Designing a nanobody against a possible ferredoxin from Prochlorococcus

The target was a possible ferredoxin from the cyanobacterium Prochlorococcus, or perhaps one domain of it. The site combined a short helical stretch, a strand residue and loops rich in polar and charged side chains.

The target sequence: MATIRFIREDLEVQCNPGENLRELVMRENLQLYGLKGILGNCGGAGQCSTCFISVEGGNKNSLSPLTSVEEEKLKNRPENWRLACQTLIKSSTVILTKPQSPPSNLEELKKISENKKLPR

The starting nanobody: QVQLQESGGGLVQAGGSLRLSCTASGRTDIIDEMGWFRQAPGKEREFVATVMIGDGFTDYADSVKGRFTISRDNAKNTVYLQMNSLKPEDTAVYYCAALPIYEDRGGEIETYWGQGTQVTVSS

Structure prediction before any mutation:
């Protein structure tokens, strides 16, 4: 089991290694998509480029490697951003949903998360 | 709780330009993202462009990339769609849309829509 900590939502979710992050976020009824995806989205194919998340904790091997889609779509974005639809979970990690619209207390949320033990 | 009013539509010759405006009123403090959709007669409504309020990230439908530019004036709660190199296939009613900030895990997120403004591109 892996623990995903969603700092915007103040939520920890258990999942199996190998699960797709987009599918997990959708299963938990968290807001992942913006306007581009509301009338329909790419179903995880990555072509819509709207499922941004940022990695805020865990080790570098907690998530699957960047895909070629991500390398193209994220080239002008911070290095810790991923596309949820392109991301498989390997072990516990800390996630910010919609990093393009960060919460006003983001630095406080990061500090709180850093002080909490993340399983494995 | 958010009202959106579009303006700037009209008739323009192919190859011409037009600038749409959308002004938000009411609870504008809860708006996370604003953007544009369009609907041609007999077709489904489709995404055109979006801008995030937080970092200003923009995105576009492939059919308009390089021709349309979305921008926002935060002080006026207004977004603009600059449409250049217009083609007859751009003819549609253009709708402004807004998506609120998700701050409540138990609440439903509702997209706000404007009434639309007609853009007609003649050949």
């Amino acid at each position: 089991m892996a623990t995903i900590r969603f700092i915007r939502e103040d939520l920890e979710v258990q999942c199996n290694p190998g699960e797709n992050l987009r599918e997990l976020v959708m299963r938990e009824n968290l807001q992942l998509y913006g306007l581009k995806g509301i009338l329909g989205n790419c179903g995880g194919a990555g072509q819509c480029s709207t499922c941004f998340i940022s990695v805020e904790g865990g080790n570098k091997n907690s998530l699957s490697p960047l895909t070629s889609v991500e390398e193209e779509k994220l080239k002008n974005r911070p290095e810790n951003w991923r596309l949820a639809c392109q991301t498989l979970i390997k072990s516990s990690t800390v996630i910010l949903t919609k990093p393009q619209s960060p919460p006003s207390n983001l630095e406080e949320l990061k500090k709180i998360s850093e002080n909490k033990k993340l399983p494995r | 709780q958010v009202q959106l009013q579009e303006s700037g539509g009209g008739l323009v010759q192919a190859g011409g330009s037009l600038r749409l405006s959308c002004t938000a009123s009411g609870r504008t403090d809860i708006i996370d993202e604003m953007g544009w959709f369009r609907q041609a007669p007999g077709k489904e409504r489709e995404f055109v462009a979006t801008v995030m309020i937080g970092d200003g990230f923009t995105d576009y439908a492939d059919s308009v990339k390089g021709r349309f530019t979305i921008s926002r004036d935060n002080a006026k709660n207004t977004v603009y769609l600059q449409m250049n190199s217009l083609k007859p296939e751009d003819t549609a009613v253009y709708y402004c849309a807004a998506l609120p900030i998700y701050e409540d895990r138990g609440g439903e997120i509702e997209t706000y829509w404007g009434q639309g403004t007609q853009v007609t591109v003649s050949s």

Numbering runs sequentially along each chain, with no antibody scheme. The structures, and every verdict on whether a mutation strengthened, weakened or preserved binding, were computed rather than measured.

At the start, the target's helical Leu35 lay against binder Glu33, Phe37, Phe47, Ala97 and Leu99. Around it, binder Asp32, Asp55 and Asp59 formed salt bridges with target Lys98, Arg77 and Lys36, respectively. Each step mutated the best design so far.

The first step was Phe57Arg in CDR2, and the modelled interaction stayed about the same. The ring had rested against target Phe52 and Arg77. Arginine brought a like charge near Arg77 but hydrogen-bonded to the backbone of target Gln100, effects that may have offset each other. Phenylalanine stayed.

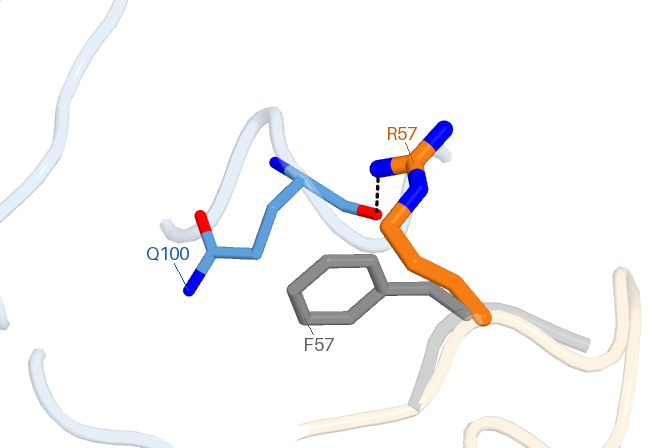
Phe57Arg near target Gln100, with the old binder laid onto the new pose, the old side chain gray, the new one orange and the target blue. Throughout, dashed lines are the polar contacts of just the one model drawn; the text follows the consensus of the predictions, so the two can differ.

With Glu33Asn in CDR1, the modelled interaction got weaker. Glutamate had lain against target Gly34 and Leu35 and hydrogen-bonded to the Leu35 backbone. The variant could not be placed reliably and was dropped; perhaps the shorter, neutral side chain could not keep that bond.

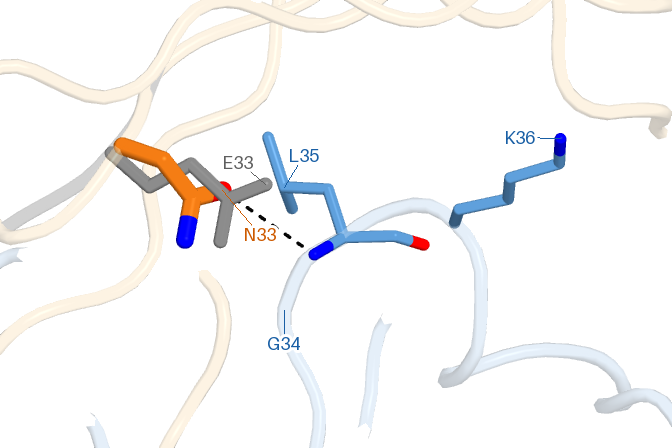
Glu33Asn beside target Gly34, Leu35 and Lys36.

Ala97Tyr in CDR3 weakened the modelled interaction. Alanine had touched target Leu35, and a large ring probably crowded that spot, though there was no dependable pose to inspect. Alanine was retained.

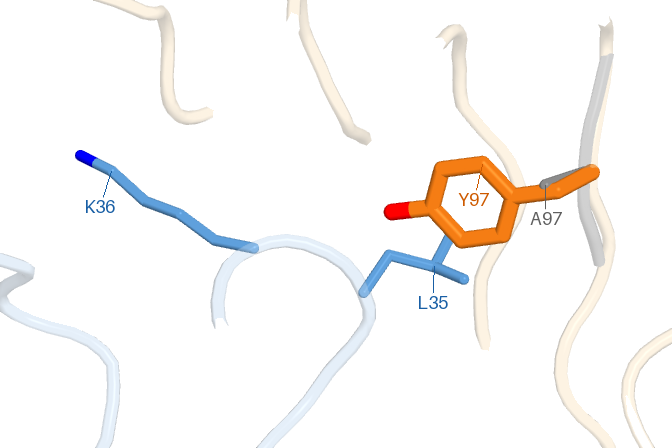
Ala97Tyr laid onto the earlier pose, near target Leu35 and Lys36.

The next step paired Asp55Thr in CDR2 with Ile109Gln in CDR3, and the modelled interaction got stronger. Position 55 gave up its salt bridge to target Arg77 and only grazed target Gln100. Gln109 kept isoleucine's contact with target Gln31 while adding hydrogen bonds to the target backbone at Leu32 and Tyr33. Binder Ile101 also settled against target Arg8 and Lys98. This step alone could not divide the credit, and both mutations were carried forward.

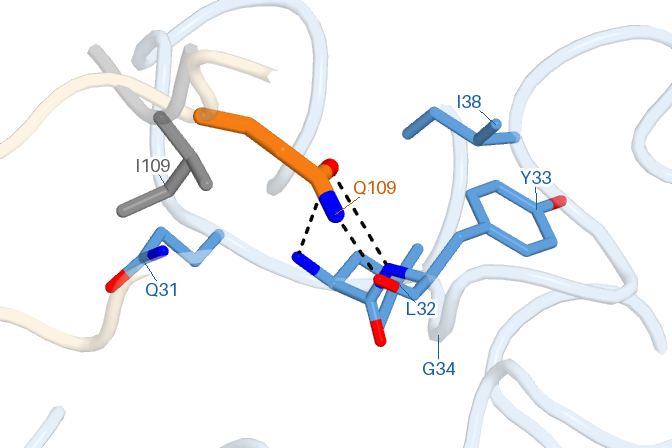
Ile109Gln near target Gln31, Leu32 and Tyr33, with the old binder laid onto the new pose.

Gln109Ile reversed one of that pair, and the modelled interaction became weaker. Isoleucine still reached target Gln31, but the backbone hydrogen bonds vanished, as did the new contacts of binder Ile101. This isolated a contribution from glutamine, probably because its amide could satisfy backbone groups that a hydrocarbon could not. Gln109 stayed.

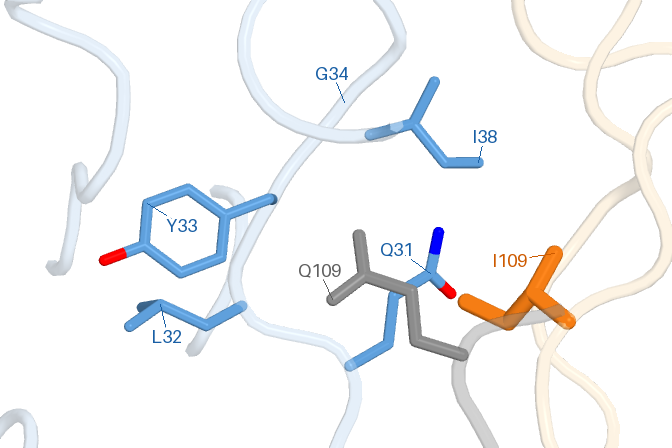
Gln109Ile beside target Gln31, Leu32 and Tyr33.

Pro100Val in CDR3 made the modelled interaction stronger. Proline's backbone had hydrogen-bonded to target Gln31, whereas valine made no lasting contact. Elsewhere, binder Glu103 gained a salt bridge to target Arg8 and binder Gln109 a hydrogen bond to target Lys98, while binder Asp32 lost its bonds to target Lys98 and Ser101. The benefit was presumably indirect, with the loop rearranging once free of proline's ring. Val100 joined the best design so far.

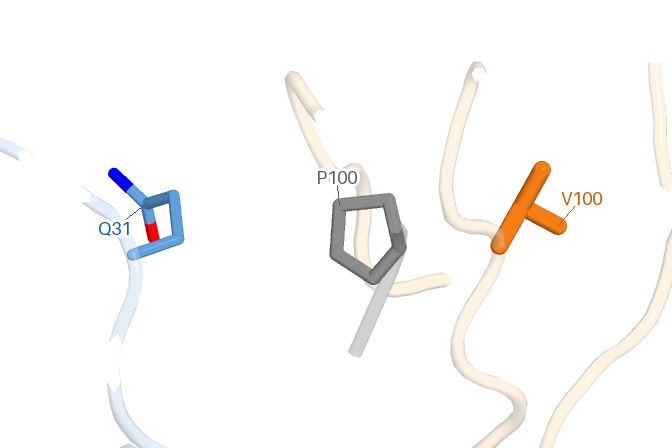
Pro100Val near target Gln31.

When Ile101Pro and Gly107Leu entered CDR3 together, the modelled interaction got much weaker. Proline lost isoleucine's contacts with target Arg8 and Lys98, and binder Glu103 lost its salt bridge. Leu107 made a backbone hydrogen bond to target Gln31, which glycine had only brushed. Either mutation could have strained the loop, and neither was kept.

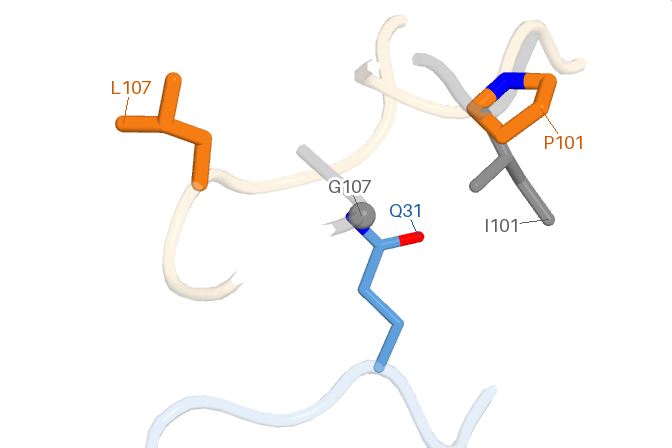
Gly107Leu and Ile101Pro with target Gln31, the old binder laid onto the new pose.

Ile101Asp left the modelled interaction far weaker. Aspartate formed salt bridges with target Arg8 and Lys98, which looked attractive, but binder Glu103 lost its own bridge to Arg8. Possibly the acids competed, and the new charge pairs did not repay the cost of shedding water and losing nonpolar contact. Isoleucine remained.

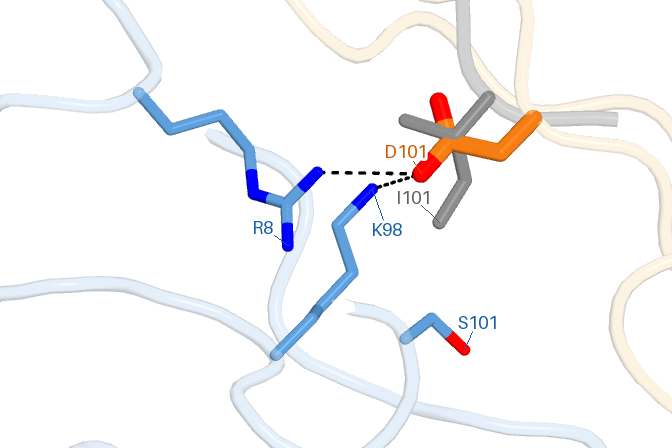
Ile101Asp with target Arg8, Lys98 and Ser101.

Next came Gly35Phe in CDR1, and the modelled interaction weakened sharply. The binder's glycine had sat just within reach of the target's Leu35, probably leaving no room for a ring. No trustworthy pose emerged, and glycine stayed.

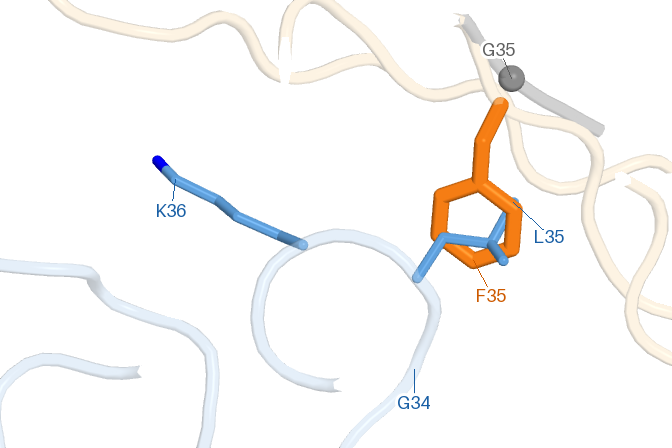
Gly35Phe laid onto the earlier pose, near target Gly34, Leu35 and Lys36.

Glu33Leu made the modelled interaction much weaker. The complex could not be predicted with confidence, but leucine's side chain could not have supplied glutamate's hydrogen bond to the backbone of target Leu35. Together with the asparagine result, this suggested a need for both reach and polarity, or for the charge itself. Glutamate was kept.

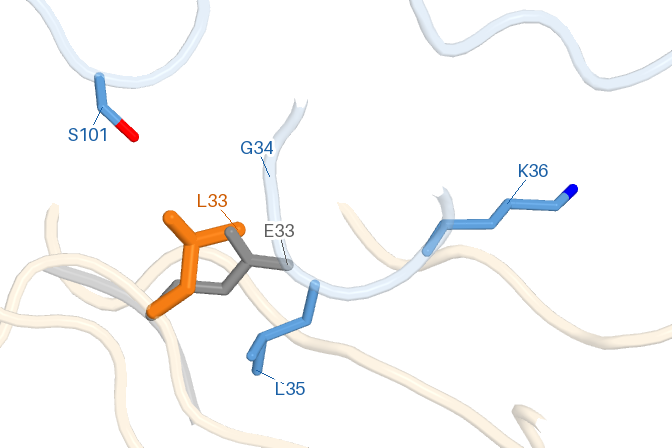
Glu33Leu laid onto the earlier pose, near target Gly34, Leu35 and Lys36.

After Phe57Asp, the modelled interaction was essentially unchanged. The ring's contact with target Arg77 disappeared, and aspartate found no stable partner despite its complementary charge. Having accepted both charges, this position seemed tolerant, but the mutation was not adopted.

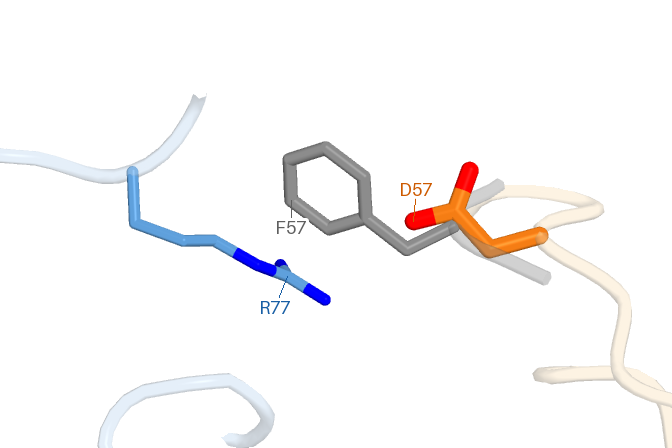
Phe57Asp near target Arg77.

Ile30Leu in CDR1 gave a weaker modelled interaction. Neither side chain touched the target consistently, so direct contacts did not explain it. A shift in the loop might have spread, since binder Tyr60, Leu99 and Ile101 lost contacts with target Lys36, Gly34 and Arg8, respectively. Ile30 stayed.

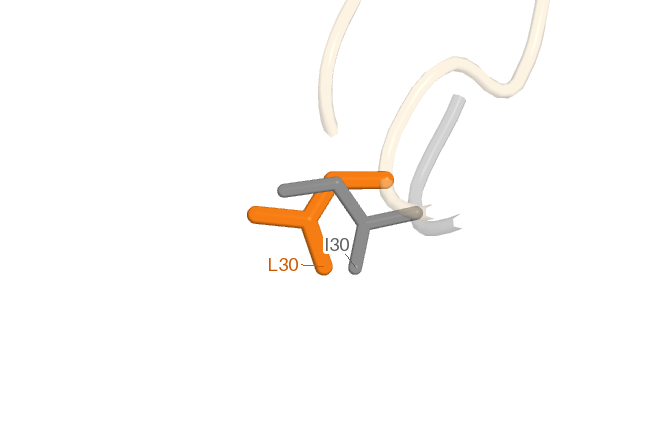
Ile30Leu, with no target residue close enough to draw.

Combining Asp32Asn with Glu33Asn weakened the modelled interaction greatly. Asp32 had by then only skimmed target Ser101, while Glu33 still held the backbone of target Leu35. The variant had no reliable pose and was discarded. Glu33Asn had already hurt alone in the starting design, so the share due to Asp32Asn remained unclear.

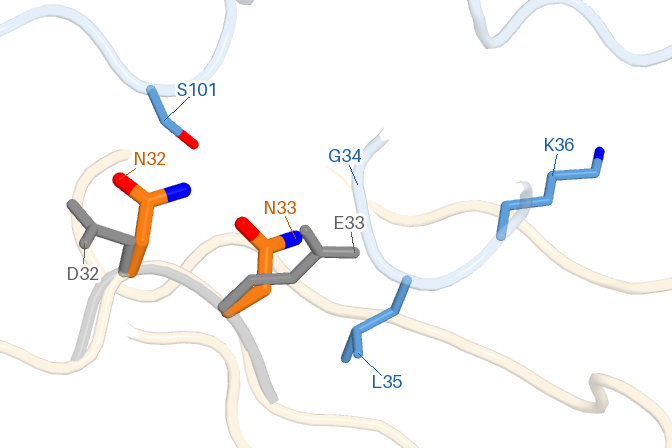
Asp32Asn and Glu33Asn laid onto the earlier pose, near target Gly34, Leu35 and Ser101.

With Met52Asn in CDR2, the modelled interaction got much stronger. Asparagine preserved methionine's contact with target Gln100 and added a hydrogen bond to target Ser101, to which binder Asp32 also gained a backbone hydrogen bond. A compact amide apparently suited this polar loop better than a long nonpolar chain. This became the best design so far.

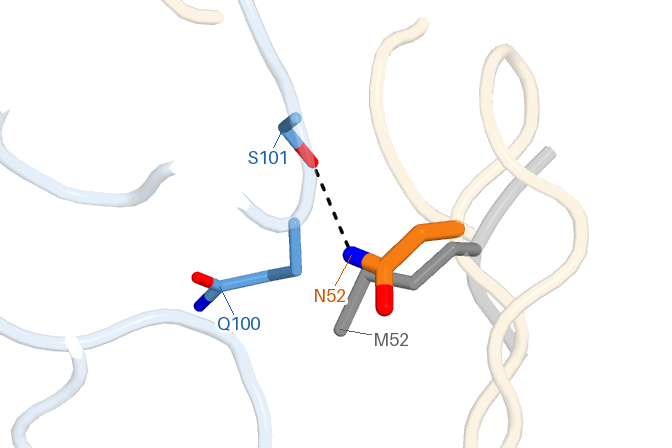
Met52Asn beside target Gln100 and Ser101.

Asn52Ala and Thr55Asp together produced a far weaker modelled interaction. Alanine lost the hydrogen bond to target Ser101. Thr55 had by now come to hydrogen-bond with the backbone of target Gln100 and rest against target Pro102, whereas aspartate made only glancing contacts. Both losses plausibly loosened the hold on that loop, and the pair was rejected.

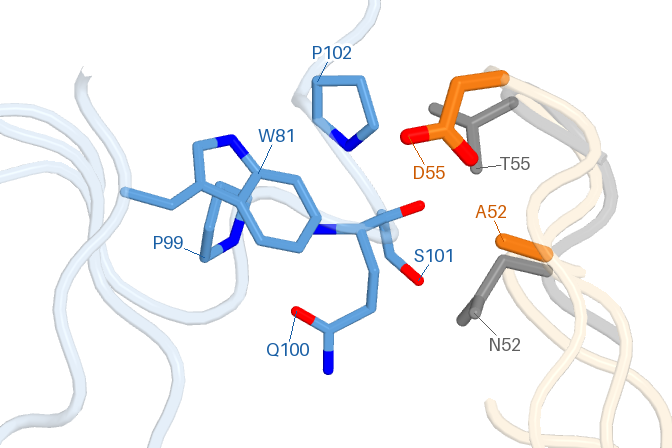
Asn52Ala and Thr55Asp near target Gln100, Ser101 and Pro102.

Thr55Asp alone made the modelled interaction weaker. Threonine's contacts with target Gln100 and Pro102 gave way to a faint touch on target Arg77, without the original salt bridge. Threonine therefore contributed in this setting and was kept, and the larger loss in the previous step suggested that Asn52 mattered separately.

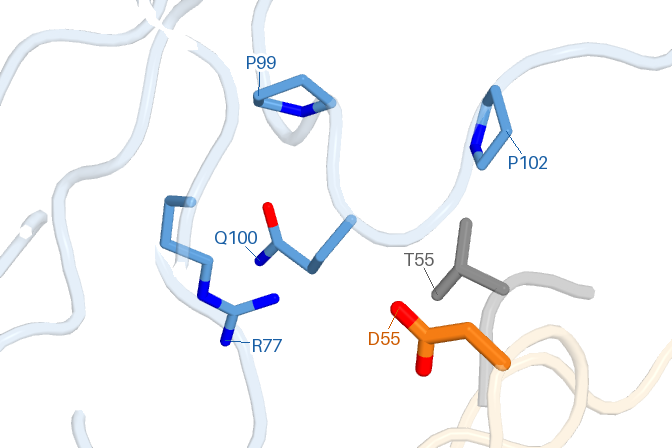
Thr55Asp with target Arg77, Pro99, Gln100 and Pro102.

The modelled interaction held roughly steady with Ala97Val. Valine met target Leu35 as alanine had, although binder Phe37 and Thr111 lost contact with target Ile38. There seemed to be room for a modest increase in size, short of tyrosine, but no reward. Alanine stayed.

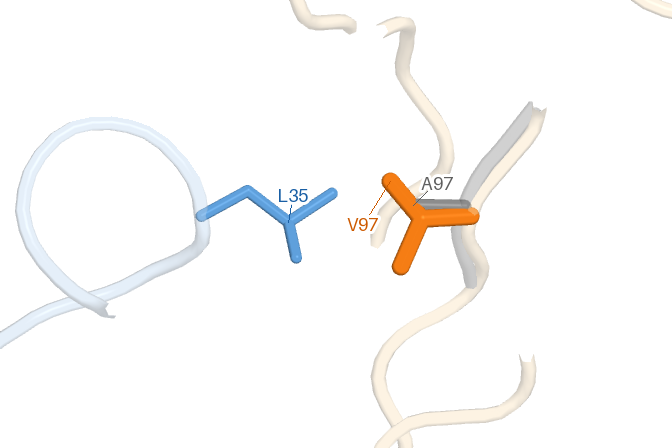
Ala97Val beside target Leu35.

Ile101Thr led to a weaker modelled interaction. Threonine traded isoleucine's packing against target Arg8 and Lys98 for a hydrogen bond to Lys98, while binder Asp32 and Tyr60 lost backbone hydrogen bonds to the target. As with aspartate, a polar contact seemed a poor substitute for nonpolar bulk against those long side chains, and isoleucine was retained.

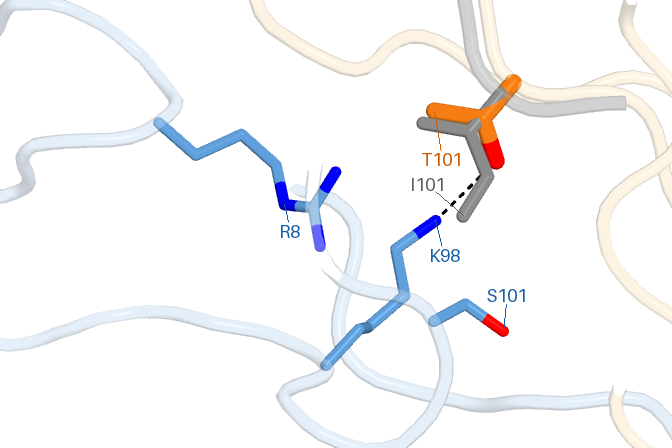
Ile101Thr with target Arg8, Lys98 and Ser101.

The best design overall carried Met52Asn, Asp55Thr, Pro100Val and Ile109Gln. Its modelled interaction was much stronger than the starting nanobody's, and its interface was predicted with confidence.

Its sequence: QVQLQESGGGLVQAGGSLRLSCTASGRTDIIDEMGWFRQAPGKEREFVATVNIGTGFTDYADSVKGRFTISRDNAKNTVYLQMNSLKPEDTAVYYCAALVIYEDRGGEQETYWGQGTQVTVSS

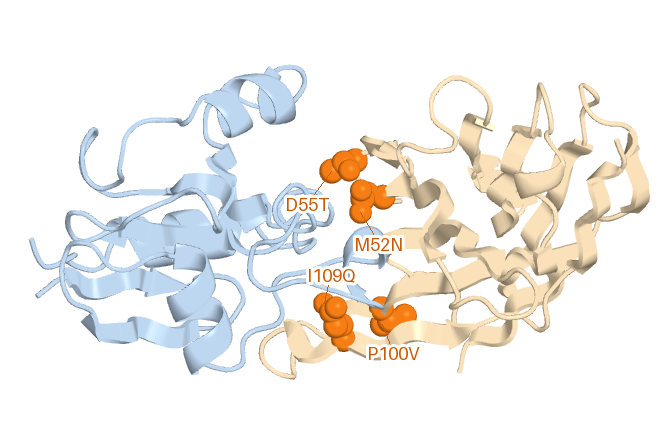
The whole final complex, with the target pale blue, the binder pale orange and side chains that differ from the start as orange spheres.

Taken together, the predictions favored a binder that covered target Leu35, Ile38 and Leu39 with nonpolar side chains, including Phe37, Phe47, Leu99 and Trp113, though these were never varied. Beside them, they favored binder Glu33 reaching the target backbone, glycine at 35 and a small residue at 97. Around that core, they preferred neutral hydrogen-bonding side chains: binder Asn52 and Thr55 for the target loop from Gln100 to Pro102, and binder Gln109 for the target backbone near Tyr33. Nonpolar Ile101 suited target Arg8 and Lys98, while binder Val100 and Ile30 seemed to help indirectly, and position 57 was forgiving.

The predictions argued against aromatic rings at binder positions 35 and 97, against replacing Glu33, and against aspartate at 55 or 101. On this site, a nearby positive charge was not enough to make an acidic side chain the favored choice.